A nanobody against a bacterial RelE/ParE family toxin

The starting design is a 125-residue nanobody that rests its CDR2 and CDR3 loops against a RelE/ParE family toxin from a bacterial type II toxin-antitoxin system. All structures here are computer models, and the effects on binding are predicted from them rather than measured.

Target sequence: MQWRVAETRKVEKQLRRLPKNIQLIYRGLCDDIEQGGPTPFGWDSRPLKGYEDHYRITLAKKYRVIIHVVSPSIIVVKVAHRKDVYR

Starting nanobody: EVQLVESGGGLVQPGGSLRLSCAASGFDVDLYAMAWFRQAPGKEREGVSGITSYSDFTYYADSVKGRFTISSDNAKNTVYLQMNSLRPEDTAVYYCARSSSYRSKGLRPEDWAYWGKGTLVTVSS

Predicted starting complex, target first:
Amino acid sequence: MQWRVAETRKVEKQLRRLPKNIQLIYRGLCDDIEQGGPTPFGWDSRPLKGYEDHYRITLAKKYRVIIHVVSPSIIVVKVAHRKDVYR
Amino acid sequence: EVQLVESGGGLVQPGGSLRLSCAASGFDVDLYAMAWFRQAPGKEREGVSGITSYSDFTYYADSVKGRFTISSDNAKNTVYLQMNSLRPEDTAVYYCARSSSYRSKGLRPEDWAYWGKGTLVTVSS
Repeated sequence: MQWRVAETRKVEKQLRRLPKNIQLIYRGLCDDIEQGGPTPFGWDSRPLKGYEDHYRITLAKKYRVIIHVVSPSIIVVKVAHRKDVYR
Repeated sequence: EVQLVESGGGLVQPGGSLRLSCAASGFDVDLYAMAWFRQAPGKEREGVSGITSYSDFTYYADSVKGRFTISSDNAKNTVYLQMNSLRPEDTAVYYCARSSSYRSKGLRPEDWAYWGKGTLVTVSS
């Protein structure tokens, strides 16, 4: 199955505020998601409690990526510091 | 310059424990995939364990699950391999490796770019 990652404009703004190395790690995550789906090997990806077809992925220890799976698309809906991810 | 220096190998009896260290310089261990590999005499290099500190993910070869634990100390820029319940078949030179990119890697040696010189572990009665 071939997955496609999409981002909202809000997420694009969130990404630009992150340090450059974190942005590169994020792009690596997107590549791995396109190859392996919403729980790609090598990434801590867990179902988001209370939400169907949503996953929370750890990025650079203190950041979280929230995705919504709408097969074959995976929509990145939030990138935030772990303390802010549910705001 | 990327450098990886393994230490902590030695001679241990079956059932014993050792902790290997991989001191890294020239990069931050928490920004790359890191792994331990091993090579026994006359055999091919095989993956043992990997860690992606930037995603809090660890993984292990089936032969070592439940006995070995990989970890990192980012303040010391060091990756560890705690080896418990050692067996004679664990005898090998153990190598630390770093990926060439920010992507995750499995336990195939050809997917890894930077290697230490290794530390010998001998498990013998």

Numbering runs sequentially along each chain, not by an antibody scheme, and residues belong to the nanobody unless assigned to the target. In CDR2, Y54 lies against target I25 and W43 and forms a backbone-to-backbone hydrogen bond with target A60. T52 hydrogen-bonds to the target backbone at G42, and S55 does so at D44 and T58. F57 covers target F41, G42 and W43, with Y59 also meeting target F41. In CDR3, Y102 leans on target L24 and I25, while target D32 takes a salt bridge from R103 and hydrogen bonds from S104.

The first round makes A33S and S53G, which together are predicted to strengthen binding. Position 33 has no lasting target contact before or after, and position 53 only grazes target K61. The differences lie elsewhere: R103 and K105 gain salt bridges to target D31 and D32, respectively, N74 meets target K61, and S104 loses its hydrogen bonds. The loops may be settling differently. This variant becomes the current lead.

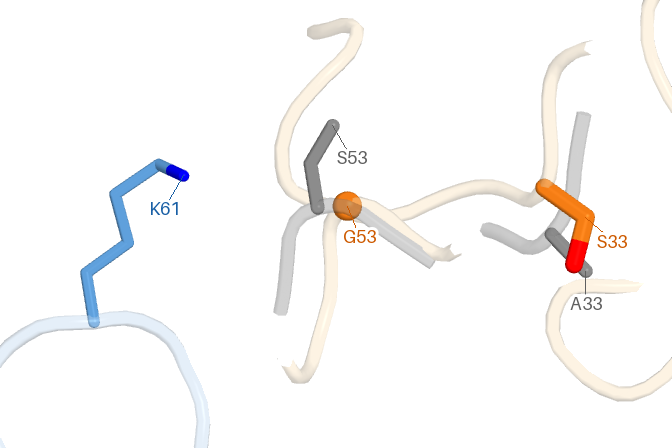
S53G and A33S near target K61, with old side chains in gray, new ones in orange and target residues in blue. These views use one predicted model apiece and draw its polar contacts as dashes; the description keeps to bonds found in a majority of the models.

Round two tries Y54Q with Y102I, and the modelled interaction gets much weaker. Both tyrosines lie against target I25, and Y102 also hydrogen-bonds to the backbone of target L24. The variant cannot be placed reliably, so the loss of aromatic cover over this nonpolar patch is only a plausible cause.

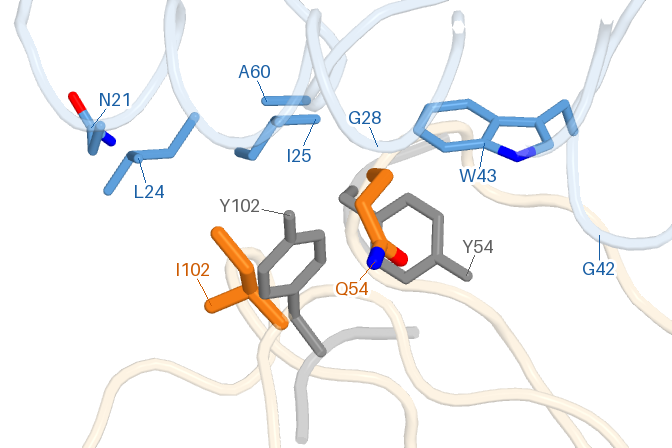
Y54Q and Y102I with target L24, I25, W43 and A60.

T52N and Y102F, in round three, are expected to reduce affinity. N52 keeps the hydrogen bond to target G42, but F102 loses the tyrosine's contacts. S55 trades its bonds to target D44 and T58 for one to target G42, and R103 loses its bridge to target D31. Either replacement could have shifted these neighbors.

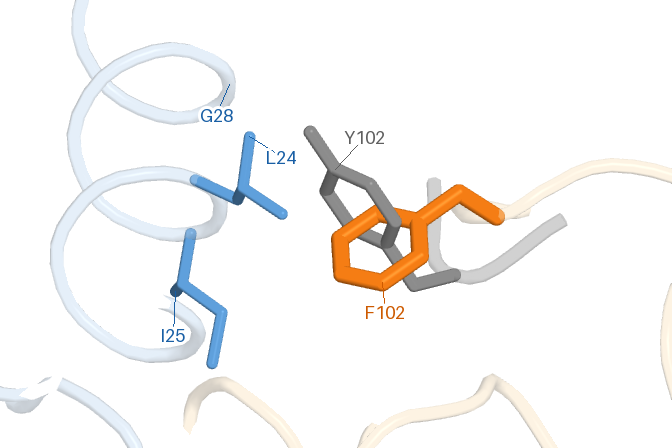
Y102F beside target L24, I25 and G28.

Round four pairs L31Q with F57W and is predicted to weaken binding greatly. L31 only brushes target N21 and I25, whereas F57 fits against the target loop from F41 to W43. Tryptophan may be too bulky there, though no dependable model of the complex confirms this.

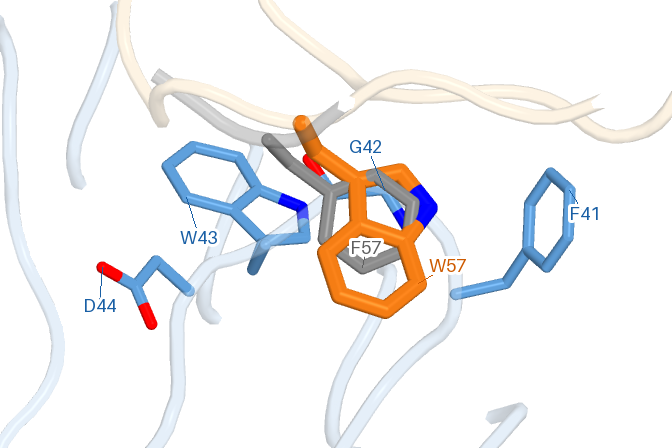
F57W against target F41, G42, W43 and D44.

With Y54F and S55G, round five gives what is expected to be a far weaker binder. Each replacement removes a hydroxyl from a residue touching target W43. The new arrangement is uncertain, but glycine cannot supply the side-chain hydrogen bonds that S55 makes to the target backbone.

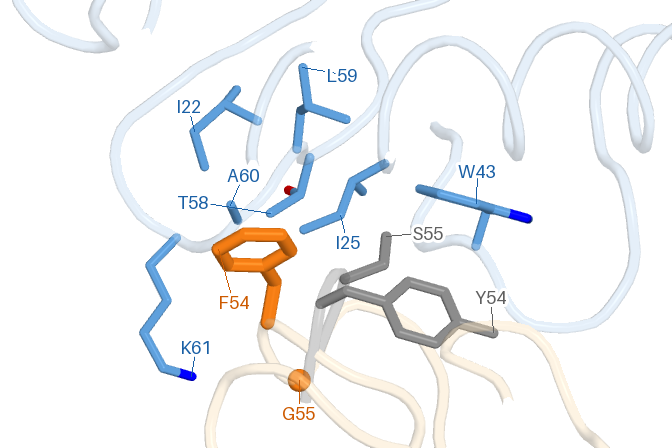
Y54F and S55G laid onto the current lead's pose, with target I25, W43, T58 and A60.

Round six introduces Y59H and R103K, a pair expected to hurt badly. In the current lead, Y59 touches target F41 and R103 bridges target D31 and D32; the variant has no trustworthy placement. Lysine keeps the charge but lacks arginine's broad guanidinium group, and histidine offers less nonpolar surface, so either could be responsible.

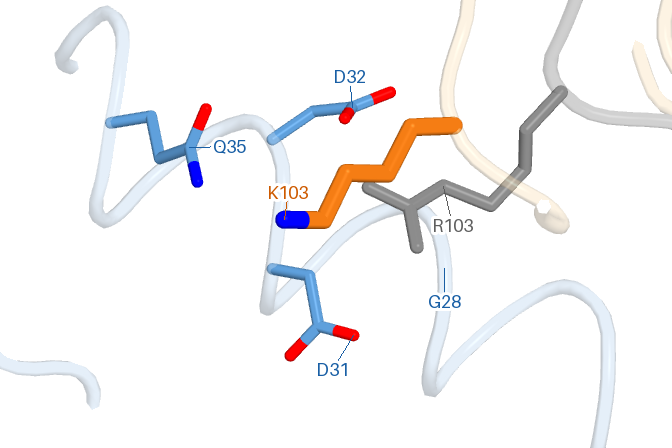
R103K near target G28, D31 and D32.

In round seven, F57M and R103A are predicted to weaken binding sharply. Methionine replaces the flat ring on the target's F41 to W43 loop with a flexible chain, and alanine cannot form the arginine's salt bridges. Two separate footholds are probably compromised, although the new contacts cannot be established.

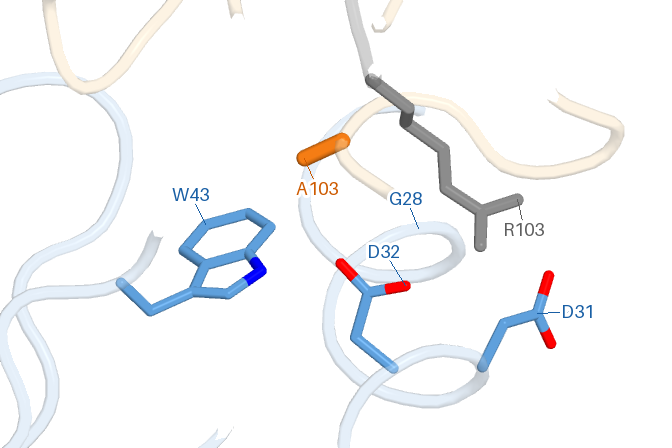
R103A with target G28, D31, D32 and W43.

Round eight lengthens two acids through D30E and D56E, and the modelled interaction gets weaker. D30 scarcely reaches target K61, while D56 forms a salt bridge with it. An extra methylene might misalign that bridge, but the variant's position is too uncertain to tell.

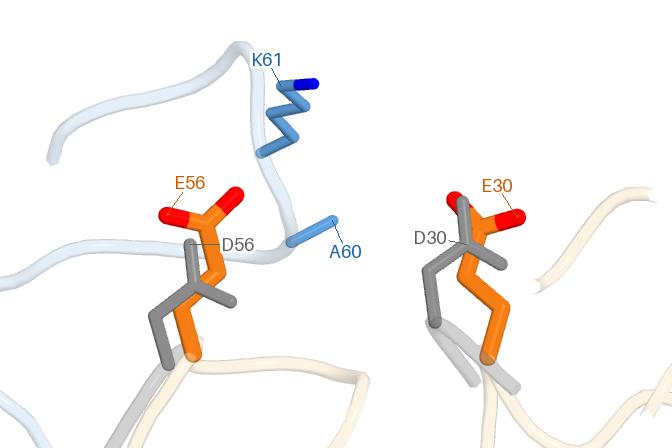
D56E and D30E near target A60 and K61.

V29I and Y102S follow in round nine and are expected to enhance affinity. Position 29 has no stable target contact in either form, and S102 gives up the tyrosine's hold on target L24 and I25. Meanwhile, L31 settles against target I25, framework S72 gains a hydrogen bond to target K61, and R103 loses its bridge to target D31. The Y102 contacts thus appear dispensable, perhaps because the nanobody can seat itself differently without them. Both replacements pass into the current lead.

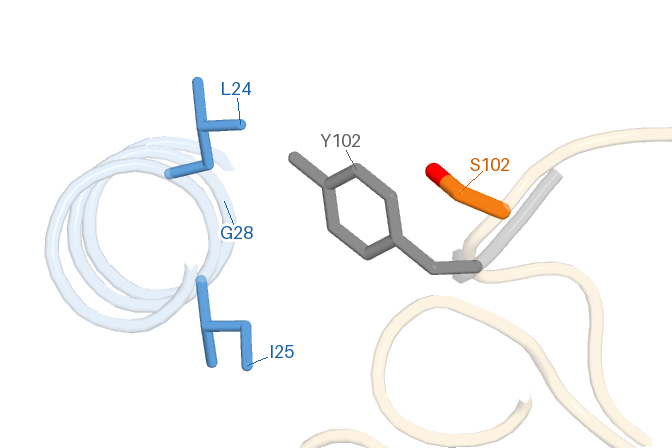
Y102S beside target L24, I25 and G28.

Round ten combines D30E with F57I and is expected to reduce affinity severely. D30 now skims target N21, I25 and A60, while F57 still covers the target loop around G42. Branched isoleucine may fit poorly where a flat ring lies over glycine, though no reliable structure emerges.

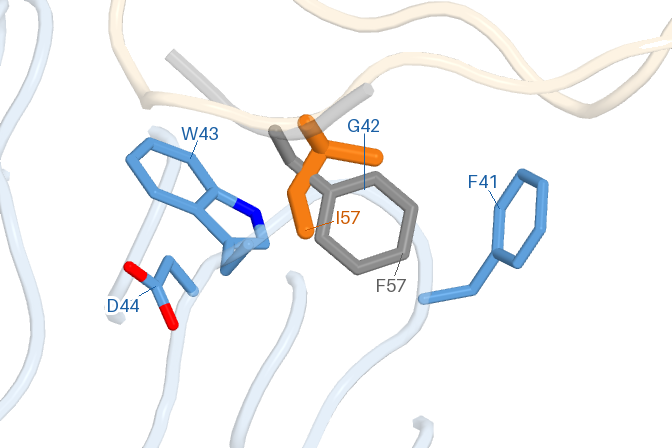
F57I against target F41, G42 and W43.

The modelled interaction for round eleven, R103N with G106N, gets much weaker. Asparagine is short and neutral, so it cannot reproduce the salt bridge from R103 to target D32. G106 makes no lasting contact, but replacing a glycine could strain CDR3. How the variant sits is unresolved.

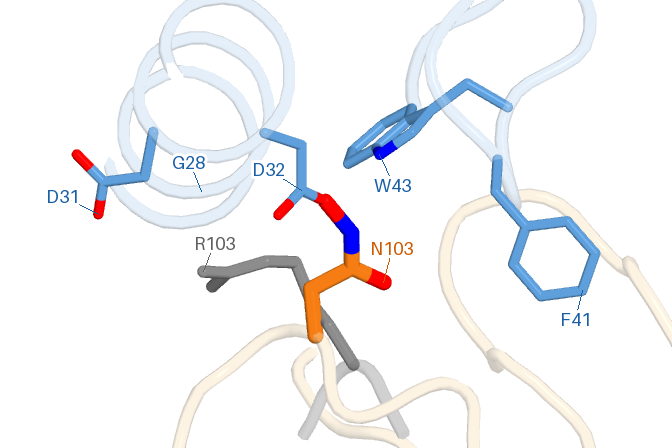
R103N with target G28, D31 and D32.

Round twelve makes L31V and S55G, which are predicted to weaken binding substantially. Valine shortens the side chain resting on target N21 and I25, and glycine again removes the hydroxyl that bonds to target D44 and T58. Neither S55G variant can be positioned with confidence, which suggests that this serine helps anchor CDR2.

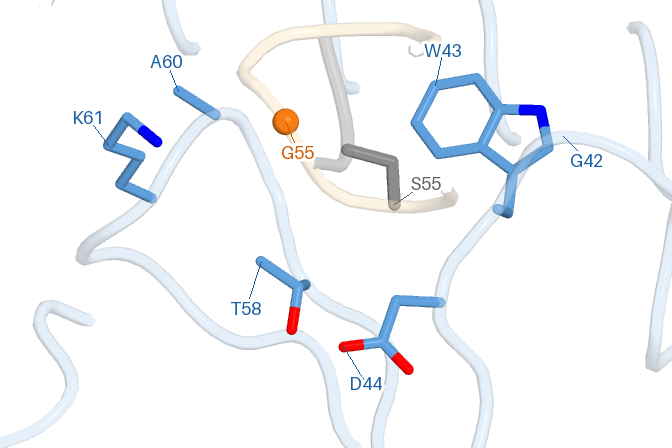
S55G laid onto the current lead's pose, with target W43, D44 and T58.

F57L and G106K, in round thirteen, are expected to hurt greatly. Leucine is hydrophobic but lacks the flat face that F57 presents to target F41, G42 and W43, and lysine adds bulk and charge at a position with no stable contact. The new contacts are unknown. Four different replacements of F57 have now accompanied large losses, suggesting a specific fit, though none was made alone.

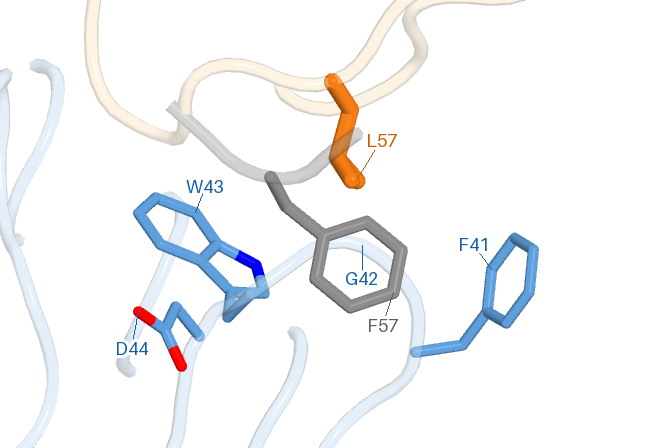
F57L against target F41, G42 and W43.

Round fourteen joins Y54F to D56E, and the result is expected to be a much weaker binder. The ring that meets target I25 and W43 remains, as does the charge that pairs with target K61, yet no convincing complex forms in the model. The tyrosine hydroxyl, the aspartate's length or both may matter.

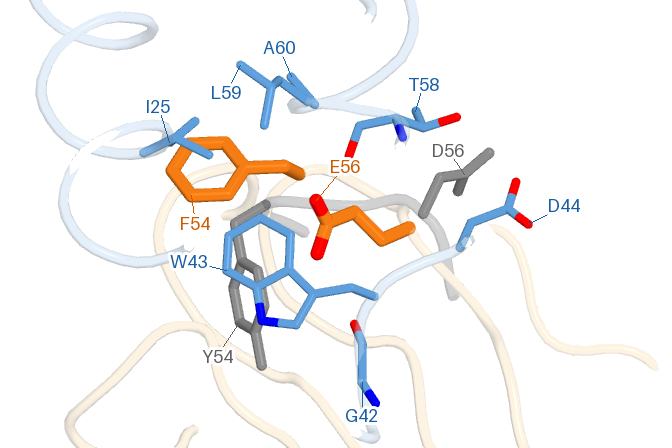
Y54F and D56E laid onto the current lead's pose, with target I25, W43 and A60.

In round fifteen, L31K and Y54D are expected to reduce affinity steeply. Both original residues lie against target I25, and the variant's placement is uncertain. Burying charges against a nonpolar surface means stripping away their water with little in return, which is a likely cost here.

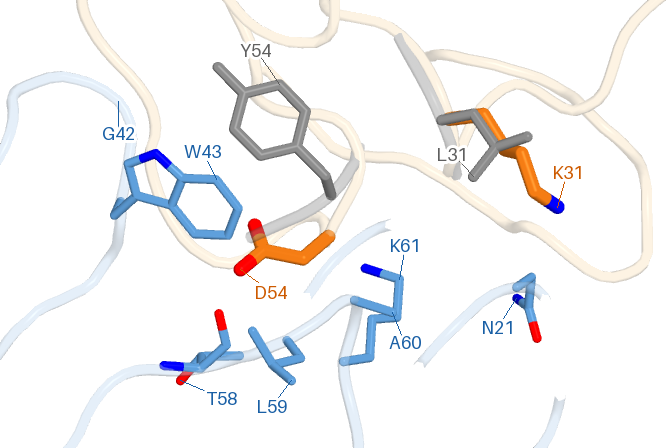
Y54D and L31K laid onto the current lead's pose, with target N21, W43 and A60.

Round sixteen pairs D30E with D111N and is predicted to strengthen binding. Where D30 only skims the surface, the longer E30 hydrogen-bonds to target N21 and rests against target A60. Position 111 has no lasting contact in either form. Added reach is the likelier explanation, and it suggests that the earlier losses with D30E owed more to the accompanying replacements. The variant becomes the current lead.

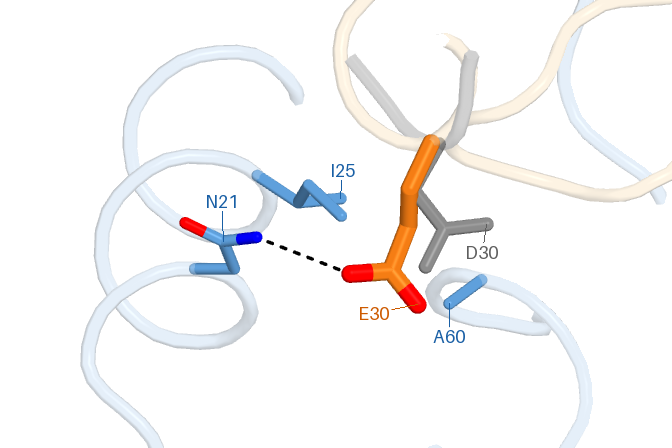
D30E near target N21, I25 and A60.

With E30D and M34L in round seventeen, the modelled interaction gets weaker. The shorter acid loses the hydrogen bond to target N21 and the close contact with target A60, although N74 returns to target K61. Position 34 stays out of steady contact. This supports the value of glutamate's reach, without excluding an indirect effect of M34L.

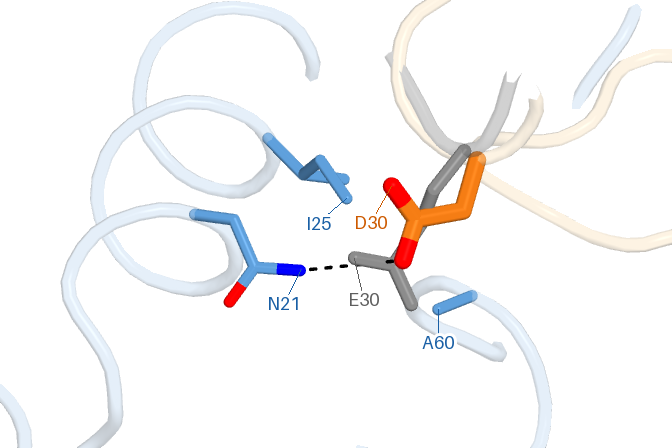
E30D near target N21, I25 and A60.

Round eighteen tries D28S and L31F, which are expected to hurt. S28 loses a faint contact with target N21, while F31 meets target N21 and I25 as leucine does, and F57 adds a contact with target D44. These contacts do not readily explain the loss.

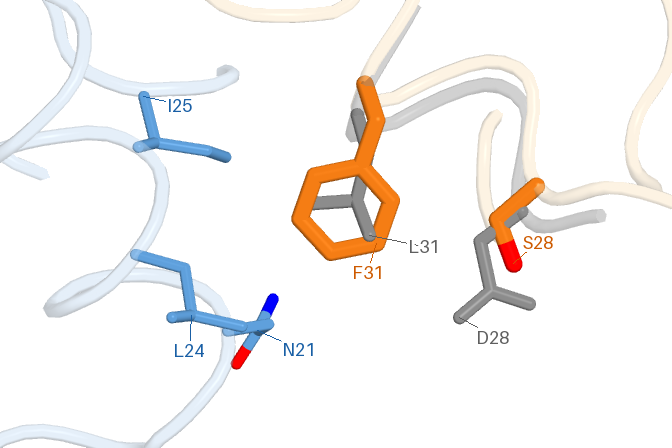
L31F and D28S with target N21, L24 and I25.

In round nineteen, D56N and R103Y are predicted to weaken binding greatly. Neutral N56 loses the salt bridge to target K61, and the S72 hydrogen bond to that lysine also disappears. Y103 touches target D31 and D32 and hydrogen-bonds to the former, but forms no salt bridge. Neutral contacts seem a poor exchange for the two charge pairs.

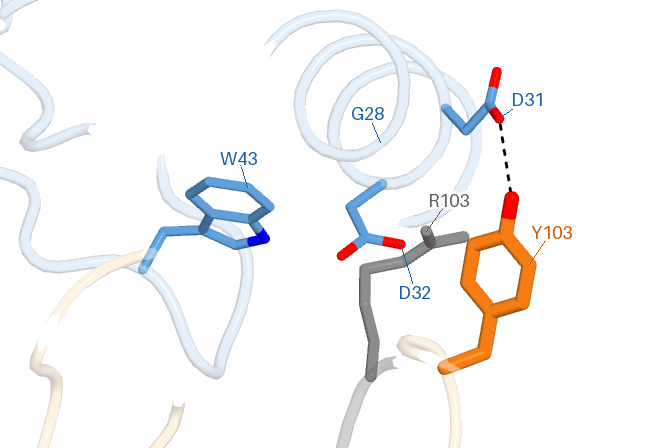
R103Y with target G28, D31, D32 and W43.

The best design overall comes from round sixteen and carries V29I, D30E, A33S, S53G, Y102S and D111N. It is expected to be a far stronger binder than the starting design, and its interface is modelled with confidence.

Final nanobody: EVQLVESGGGLVQPGGSLRLSCAASGFDIELYSMAWFRQAPGKEREGVSGITGYSDFTYYADSVKGRFTISSDNAKNTVYLQMNSLRPEDTAVYYCARSSSSRSKGLRPENWAYWGKGTLVTVSS

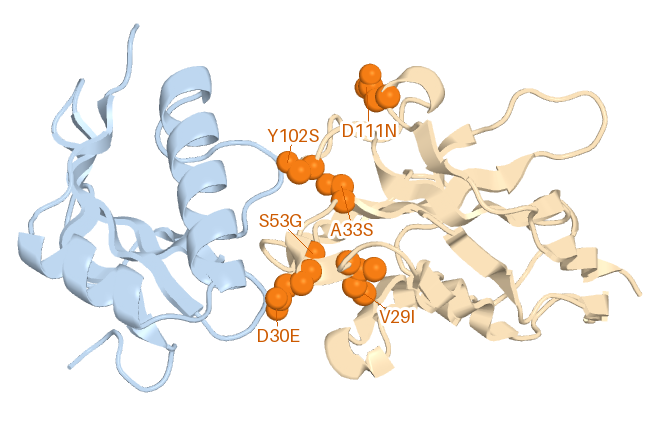
The whole final complex, with the target in pale blue, the nanobody in pale orange and side chains that differ from the start as orange spheres.

The predictions favor a binder built around CDR2, with Y54 against target I25 and W43, F57 across target F41 to W43, and Y59 beside target F41. Small hydroxyl side chains at 52 and 55 tie this loop to the target backbone. Complementary charges complete the core: aspartate at 56 for target K61, assisted by S72, and arginine at 103 for target D32. In CDR1, the models prefer a glutamate at 30 that reaches target N21 and a leucine at 31 against target I25, while positions 53 and 102 accept small residues.

Because the replacements came in pairs, each single-position preference remains an inference. Taken together, the predictions argue against neutralizing the salt bridges, placing charges at 31 and 54, removing the hydroxyl at 55 or reshaping the rings at 54 and 57. Even conservative replacements in this core accompany predicted losses, whereas the predicted gains come from changes around it.